# Mutating a nanobody against holo-[acyl-carrier-protein] synthase

Target, holo-[acyl-carrier-protein] synthase from the Terrabacteria group: MIKGIGLDIVEINRLAHVLSRQPRLPERILTLNEQDIFHALSEKRQLEFLAGRFAAKEAFAKAYGTGIGRHLSFHDIEIQKDEHGKPFIKSEKTKDDQVHVSITHTKEYAAAQVLIERLSS

Starting nanobody (VHH): EVQLVESGGGVVQPGGSLRLSCAASGFTFEDYQMYWYRQAAGIERELIASITTDGIPEYVDSVKGRFTISRDNSENTMYLQMNSLRAEDTGLYYCAAYEYILGKFRLYWGQGTLVTVSS

Predicted starting complex, target first:
């Protein structure tokens, strides 16, 4: 049973502007594991990575139904990759659910879709 | 007015313990992920621990296993229990809150509390 679906689109240039004024923004959005990956990337790839992760976490928050706030923090949501490079979400908030994520980019936008479904027959 | 007030700093010998507090006011504390930063002399502030709204902690490797971050939403207070303190833990300790409302990010800082680890 589908518990929720979320979609988010992030304008990369707007995020770049926020990042230039708030260089600690990655520390707020990314978990510590994600920050390690982020810091190993070139500046161009860092912006793409942050935009994609932000879009994915916003989409997750929409699918979860509460938004970011009292019931869900950015650091509750960690995007990892499997052995084939496919993204997946690790979160204690959905440990009893199956969560699907897809992330895509253009030059101007990052977008993500998240679907949360019950982890049982 | 948002206010974050750190306390509990002091002088301690290596191997000792301190418990820092961050009292928060002027916002709905339970809505915010909270952070501890450390600033040693000549270094930029570094993130050392964070705690989600529901109390899930994260630690950088240098403090993992020695420091414990916690929060009490009923008291609007975050804590940092620091055990097995080392000389390199000396510095100013800041709490921070990060507001995300309507697509806007705002960062709030406390004034800092000094921790000195010396023999």
């Amino acid at each position: 049973m589908i518990k929720g679906i979320g979609l988010d689109i992030v304008e990369i240039n707007r995020l770049a502007h926020v990042l230039s004024r708030q260089p600690r923004l990655p520390e707020r959005i990314l978990t510590l594991n994600e920050q390690d990956i982020f810091h190993a990337l070139s500046e161009k790839r860092q912006l793409e990575f942050l935009a994609g992760r932000f879009a994915a976490k916003e989409a997750f928050a929409k699918a979860y139904g509460t938004g970011i706030g009292r019931h869900l923090s950015f650091h509750d949501i960690e995007i990892q990759k499997d052995e084939h490079g496919k993204p997946f979400i690790k979160s204690e908030k959905t440990k009893d659910d199956q969560v699907h994520v897809s992330i895509t980019h253009t030059k101007e936008y990052a977008a993500a879709q998240v679907l949360i479904e019950r982890l049982s027959s | 007015e948002v206010q974050l007030v750190e306390s509990g700093g002091g002088v301690v010998q290596p191997g000792g313990s301190l418990r820092l507090s961050c009292a928060a006011s002027g916002f709905t504390f339970e809505d915010y992920q909270m952070y501890w930063y450390r600033q040693a002399a000549g270094i930029e502030r570094e993130l050392i621990a964070s705690i989600t709204t529901d109390g899930i902690p994260e630690y950088v490797d240098s403090v993992k296993g020695r420091f414990t971050i916690s929060r009490d939403n009923s008291e609007n207070t975050m804590y940092l229990q620091m055990n097995s303190l080392r000389a390199e833990d000396t510095g100013l300790y800041y709490c921070a809150a990060y507001e995300y409302i309507l697509g806007k990010f705002r960062l709030y800082w406390g004034q800092g509390t000094l921790v000195t680890v010396s023999s």

The site is largely helical. Target Leu25, Ile29, Phe54 and Phe74 form a hydrophobic patch under the binder's CDR3. Beside it, target Arg24, Glu27 and Arg28 meet the framework, while CDR1 and CDR2 cover the target stretch from Arg70 to Asp76.

Residues are numbered sequentially along each chain, not by an antibody scheme, and every mutation is in the binder. All structures and binding changes here are computational predictions, not laboratory observations.

## Round 1: Tyr98Phe

Tyr98Phe is predicted to boost binding greatly and becomes the current lead. The CDR3 tyrosine lies against target Leu25 and Arg28 and hydrogen-bonds to Gln22. Phenylalanine gives up that bond, keeps the packing and adds target Phe74, while binder Phe105 reaches target Val18. A hydroxyl probably costs more to bury in this greasy patch than its hydrogen bond repays.

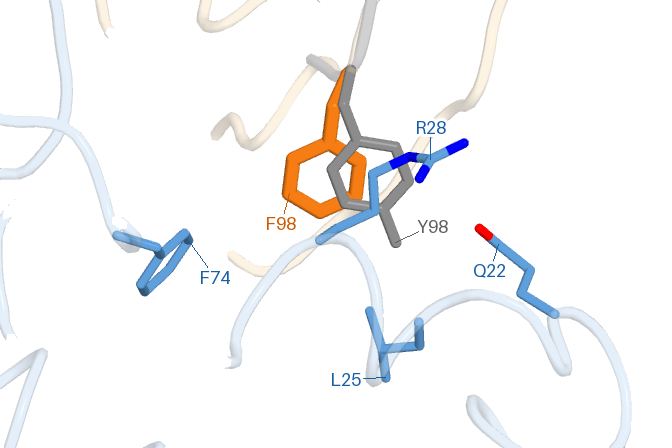
Tyr98Phe, with the old side chain in gray, the new one in orange, and target Gln22, Leu25, Arg28 and Phe74 in blue. In every panel, a dashed line is a polar contact in that particular model; the text goes by what most predictions agree on, which may be fewer bonds.

## Round 2: Ser50Lys

Ser50Lys is far less likely to bind, by the model, and is dropped. The CDR2 serine only grazes target His75. The variant has no reliable modelled pose, so new contacts cannot be read, but a long, charged side chain may not fit here.

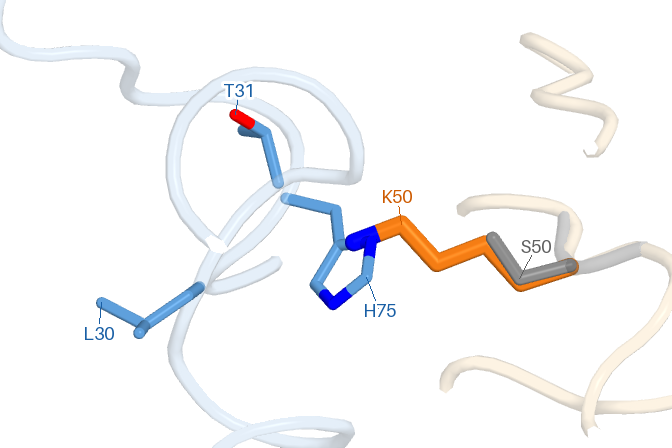
Ser50Lys laid onto the earlier design's pose, near target Leu30, Thr31 and His75.

## Round 3: Gln33Thr

Gln33Thr scores far below the current lead, which stays. The CDR1 glutamine rests against target Ser73 and His75 and hydrogen-bonds to the histidine. With threonine, the complex cannot be placed with confidence. The short, branched side chain probably lacks the reach to serve this polar surface.

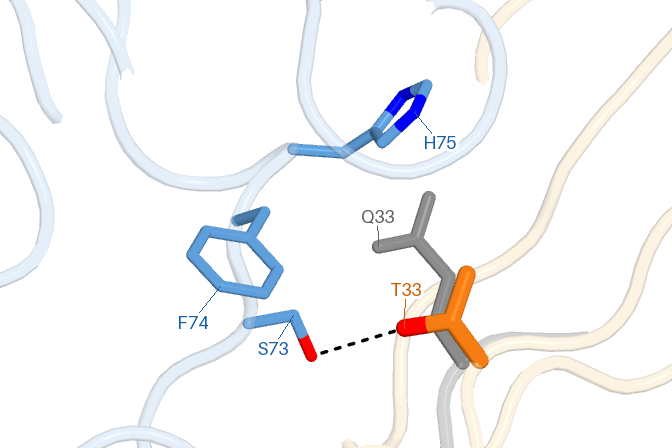
Gln33Thr beside target Ser73, Phe74 and His75.

## Round 4: Asp31Asn/Thr52Gly

Asp31Asn/Thr52Gly is expected to be a much weaker binder and is set aside. In the current lead, Asp31 of CDR1 forms a salt bridge with target Arg70, and Thr52 of CDR2 sits against target Ser73, His75 and Asp76. The pair removes both the charge and the packing side chain, and no dependable pose results. This round cannot divide the blame between them.

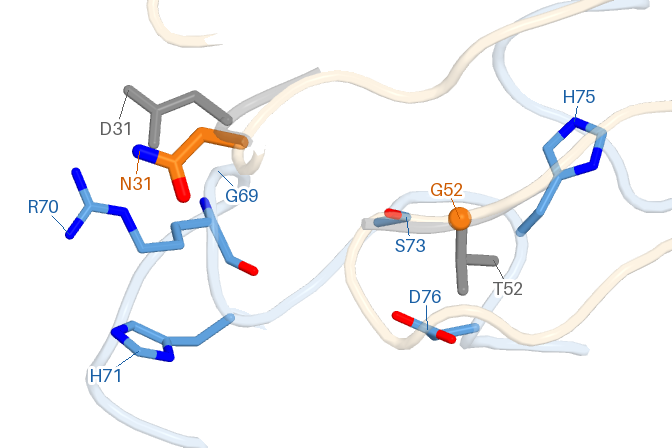
Asp31Asn/Thr52Gly laid onto the earlier design's pose, with target Arg70, Ser73, His75 and Asp76.

## Round 5: Phe98Ile

Phe98Ile is predicted to bind about as tightly as the current lead, so Phe98 stays. Isoleucine keeps target Arg28 but loses Leu25 and Phe74, which binder Leu107 and Phe105 respectively pick up. Neighbors seem able to cover for a smaller hydrophobe, suggesting that round 1 owes more to losing the hydroxyl than to any particular ring contact.

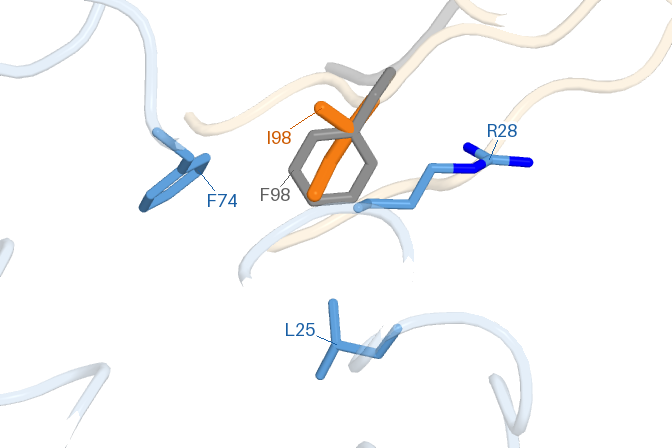
Phe98Ile with target Leu25, Arg28 and Phe74.

## Round 6: Asp31Trp/Tyr59Leu

Asp31Trp/Tyr59Leu scores about level with the current lead, and neither mutation is kept. Tryptophan replaces the salt bridge to target Arg70 with packing against the same residue. Position 59 in CDR2 only brushes target Leu32 with either side chain. The salt bridge looks replaceable, though the two mutations could be offsetting each other.

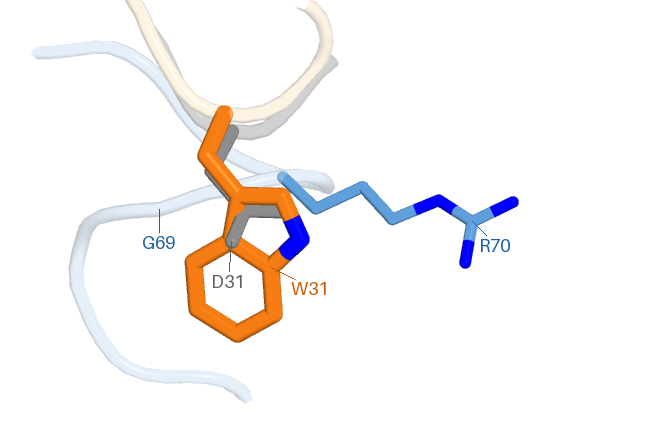
Asp31Trp beside target Gly69 and Arg70.

## Round 7: Leu102Gly

With Leu102Gly, the nanobody is predicted to bind more tightly, and the mutation is carried forward. Neither residue at this CDR3 position makes a lasting target contact, but nearby Tyr100 gains packing against target Ile68. Glycine may let the loop settle more comfortably, although the contacts alone do not establish why it helps.

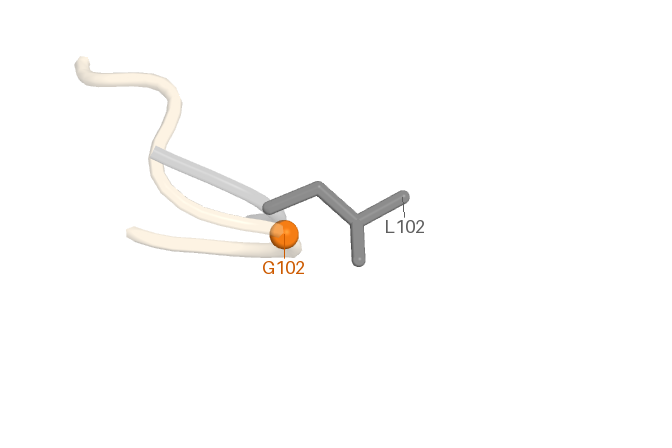
Leu102Gly, with no target residue close enough to draw.

## Round 8: Tyr35Phe/Leu107Phe

Tyr35Phe/Leu107Phe is expected to be a stronger binder and takes over as the current lead. Position 35 in CDR1 leans on target Arg28 with or without its hydroxyl. In CDR3, Leu107 touches only Arg28, whereas phenylalanine also spans target Gln22 and Leu25. Binder Phe105 gains target Leu15 and loses its backbone hydrogen bond to Gln22. Broader coverage by the new ring is a plausible cause, but neither mutation is tested alone.

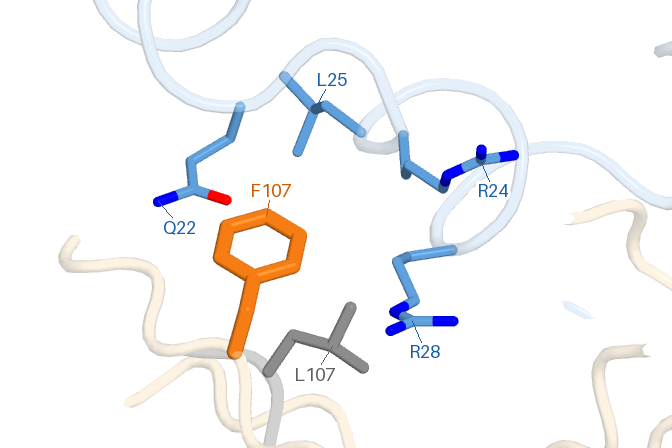
Leu107Phe with target Gln22, Arg24, Leu25 and Arg28.

## Round 9: Phe107Tyr

Phe107Tyr is predicted to diminish binding, so Phe107 remains. Tyrosine retains the ring's packing partners and adds a hydrogen bond to target Gln22, but binder Phe105 loses target Leu15. As at position 98, a bond to Gln22 apparently does not pay for bringing a hydroxyl onto the hydrophobic patch.

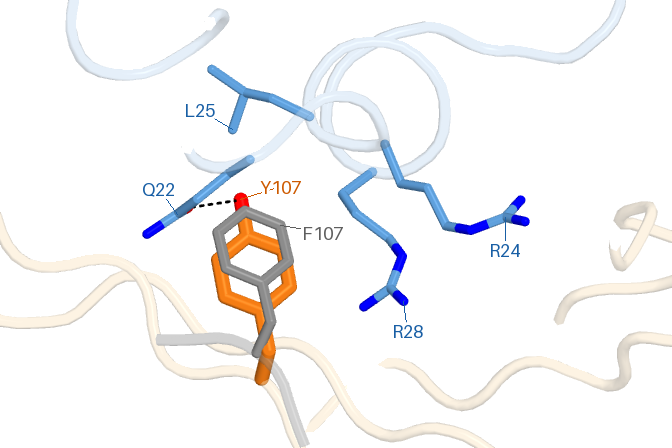
Phe107Tyr with target Gln22, Arg24, Leu25 and Arg28.

## Round 10: Asp31Ser

Asp31Ser is about as likely to bind as the current lead, by the model, and is not adopted. Serine touches target Arg70 without forming a salt bridge, and binder Tyr37 loses packing against target Arg24 and Arg28. The charge at 31 appears dispensable, perhaps because binder Glu30 can also pair with Arg70. This casts suspicion on Thr52Gly in round 4, without proving it responsible.

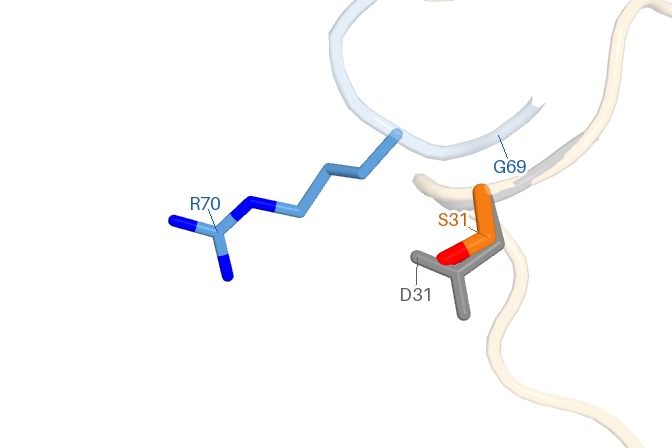
Asp31Ser beside target Gly69 and Arg70.

## Round 11: Phe35Val/Phe98Tyr

Phe35Val/Phe98Tyr is predicted to bind far more weakly and is discarded. Valine loses the contact with target Arg28, and binder Tyr37 also loses its packing and hydrogen bond there. Tyr98 keeps Arg28 but leaves target Leu25 and Phe74 for Glu27, bonding to its backbone. Round 1 already argues against Tyr98; the thinner packing around Arg28 may add to the cost.

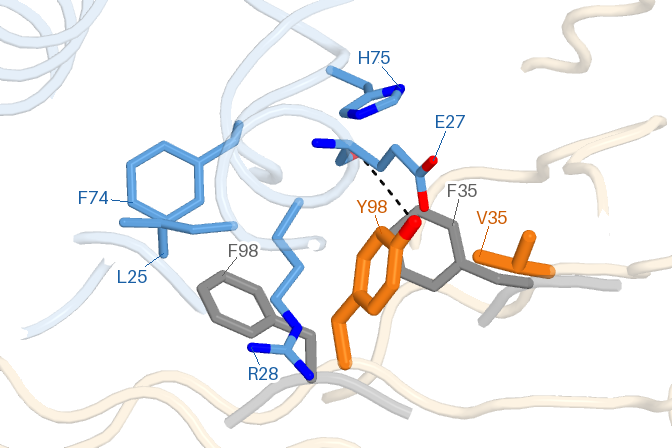
Phe35Val/Phe98Tyr with target Leu25, Glu27, Arg28 and Phe74.

## Round 12: Thr53Ser

Thr53Ser leaves predicted binding essentially unchanged, and the current lead keeps threonine. Serine preserves this CDR2 position's hydrogen bonds to target Ser73 and the Arg70 backbone, and adds one to the Gly69 backbone. The shared hydroxyl and main chain seem to do the work, with little help from the methyl group.

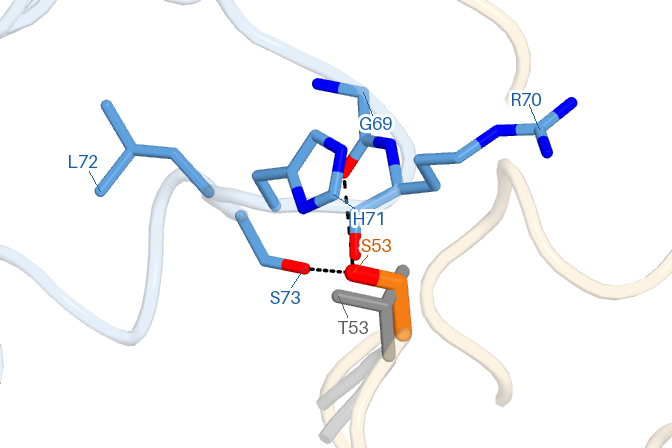
Thr53Ser with target Gly69, Arg70 and Ser73.

## Round 13: Ile101Val

Ile101Val scores about the same as the current lead and is not kept. Neither side chain holds a steady target contact in this comparison, which fits the small effect of trimming a carbon from this CDR3 residue.

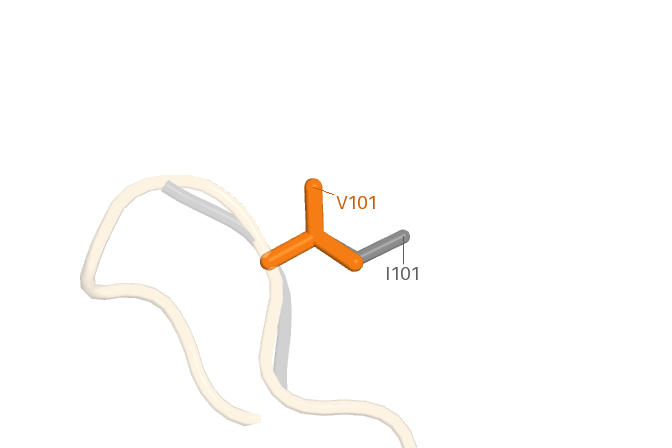
Ile101Val, with no target residue near enough to show.

## Round 14: Thr52His

Thr52His is predicted to diminish binding sharply, so threonine stays. Histidine gains a hydrogen bond to target Asp76 but loses contact with Ser73, and neighboring binder Thr53 loses its hydrogen bonds to that serine. The bulky ring probably pushes CDR2 out of its close fit.

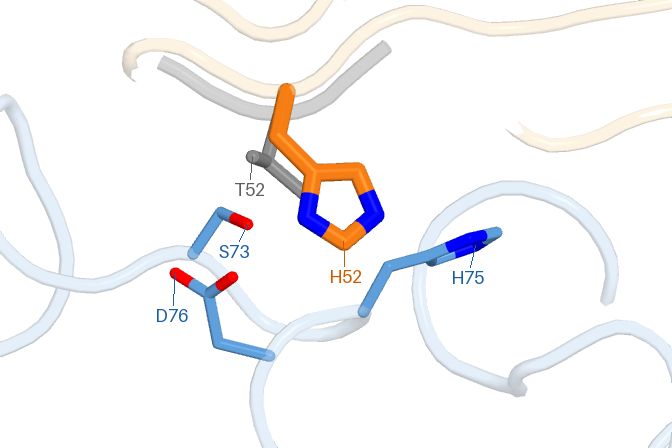
Thr52His with target Ser73, His75 and Asp76.

## Round 15: Gln33Asn

Gln33Asn makes the nanobody much less likely to bind, by the model, and is dropped. Glutamine contacts target Ser73 and His75, whereas the asparagine variant yields no trustworthy pose. Because the amide is retained on a chain one carbon shorter, this result joins round 3 in pointing to reach as the requirement.

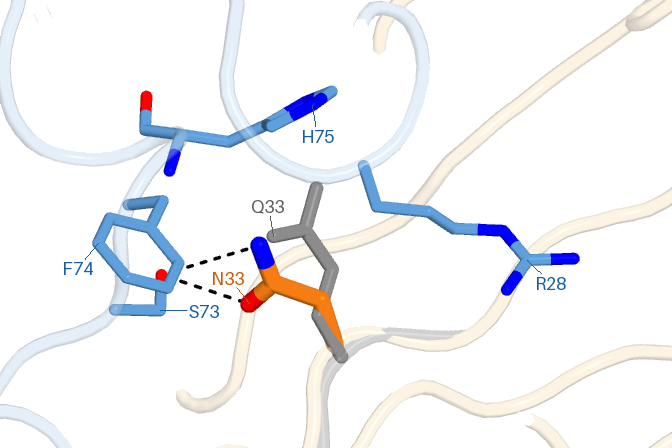
Gln33Asn with target Arg28, Ser73, Phe74 and His75.

## Round 16: Glu99Asn

Glu99Asn scores above the current lead and replaces it. This CDR3 position has no persistent target contact before or after, but other contacts shift. Binder Tyr100 gains a hydrogen bond to target Arg14, and binder Val60 meets target Leu32. Binder Gln33 trades its His75 contacts for a hydrogen bond to the target Phe74 backbone, while binder Phe98 loses Leu25. The benefit is presumably indirect, through loop shape or the removal of a negative charge.

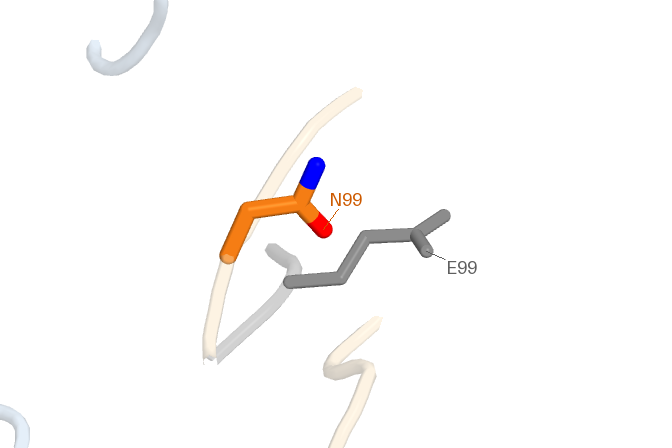
Glu99Asn, with no target residue within drawing range.

## Round 17: Ser50Glu/Phe98Lys

Ser50Glu/Phe98Lys is expected to be a far weaker binder, and the current lead stands. Ser50 lightly touches target His75, and Phe98 lies against target Arg28, Ile29 and Phe74; the variant cannot be placed reliably. Lysine would put a positive charge among hydrophobes and beside an arginine, while glutamate may crowd position 50. Either could account for the loss.

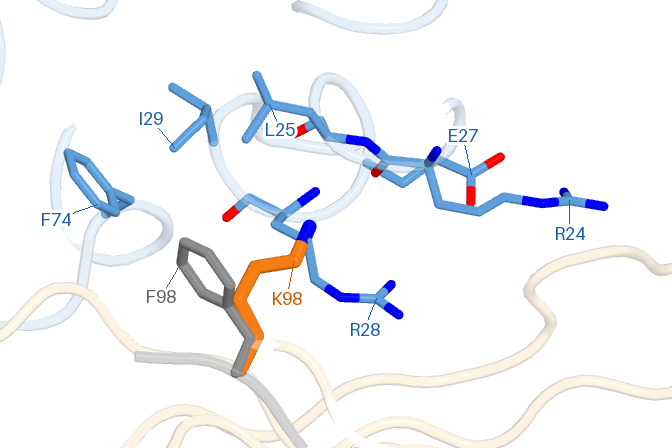
Phe98Lys laid onto the earlier design's pose, near target Leu25, Arg28, Ile29 and Phe74.

## Round 18: Thr52Arg

Thr52Arg is predicted to bind more weakly and is not carried forward. Arginine keeps threonine's packing partners and adds a salt bridge to target Asp76 and a hydrogen bond to the His75 backbone. However, binder Gln33 leaves target Ser73 and the Phe74 backbone and returns to His75. As with histidine, a large residue here seems to gain contacts at a neighbor's expense.

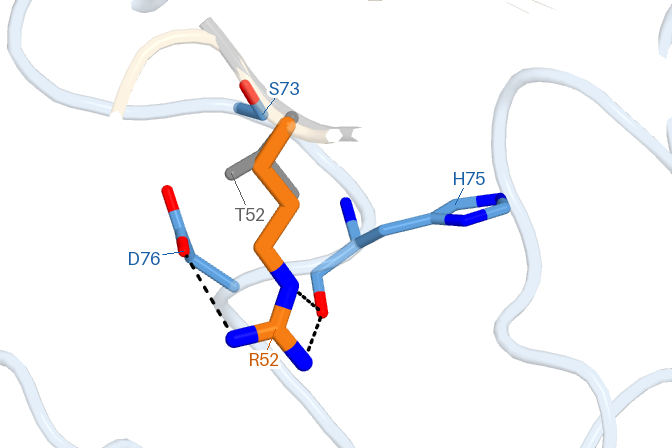
Thr52Arg with target Ser73, His75 and Asp76.

## Round 19: Tyr59Ala

Tyr59Ala scores on a par with the current lead, which keeps Tyr59. Both residues only skim target Leu32. In agreement with round 6, the ring appears to contribute little.

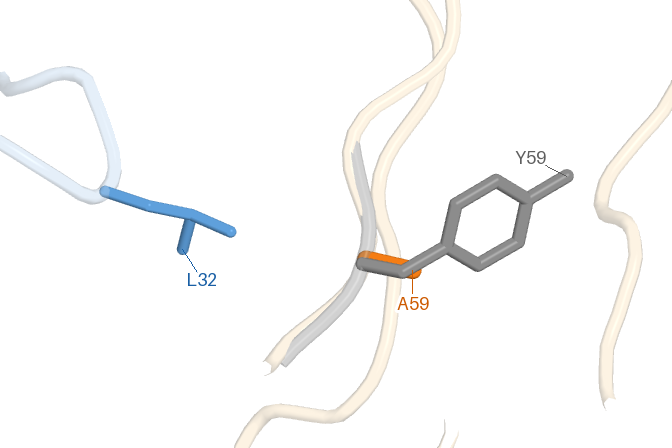
Tyr59Ala beside target Leu32.

## The best design

The round 16 design is the best overall. It carries Tyr35Phe/Tyr98Phe/Glu99Asn/Leu102Gly/Leu107Phe, has a confidently modelled interface and is predicted to bind far more tightly than the starting nanobody.

Final sequence: EVQLVESGGGVVQPGGSLRLSCAASGFTFEDYQMFWYRQAAGIERELIASITTDGIPEYVDSVKGRFTISRDNSENTMYLQMNSLRAEDTGLYYCAAFNYIGGKFRFYWGQGTLVTVSS

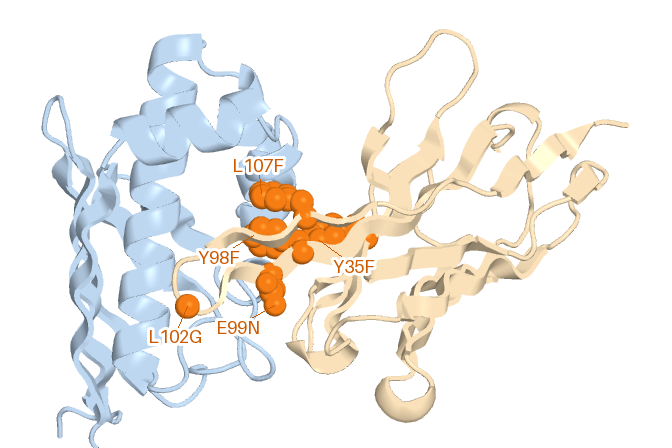
The whole final complex, with the target in pale blue, the binder in pale orange and side chains that differ from the start as orange spheres.

## What this target wants from a binder

The predictions favor a hydrophobic CDR3 face. Binder Phe98, Phe105 and Phe107 together cover target Leu15, Val18, Leu25, Ile29, Phe54 and Phe74. Isoleucine is tolerated at 98, but tyrosine is disfavored at both 98 and 107 even when it forms a hydrogen bond. Aromatic residues at binder positions 35 and 37 sit against target Arg28, while Asn99 and Gly102 appear to help without steady contacts of their own.

On the polar side, the predictions favor an exact fit against target Ser73 to Asp76: the full length of glutamine at binder position 33, compact threonine at 52, a small hydroxyl residue at 53 and probably a small residue at 50. Positions 31, 59 and 101 are more forgiving. The changes to avoid are shortening Gln33, enlarging Thr52, placing long charged side chains at 50 or, less certainly, 98, and adding a polar contact that disturbs its neighbors.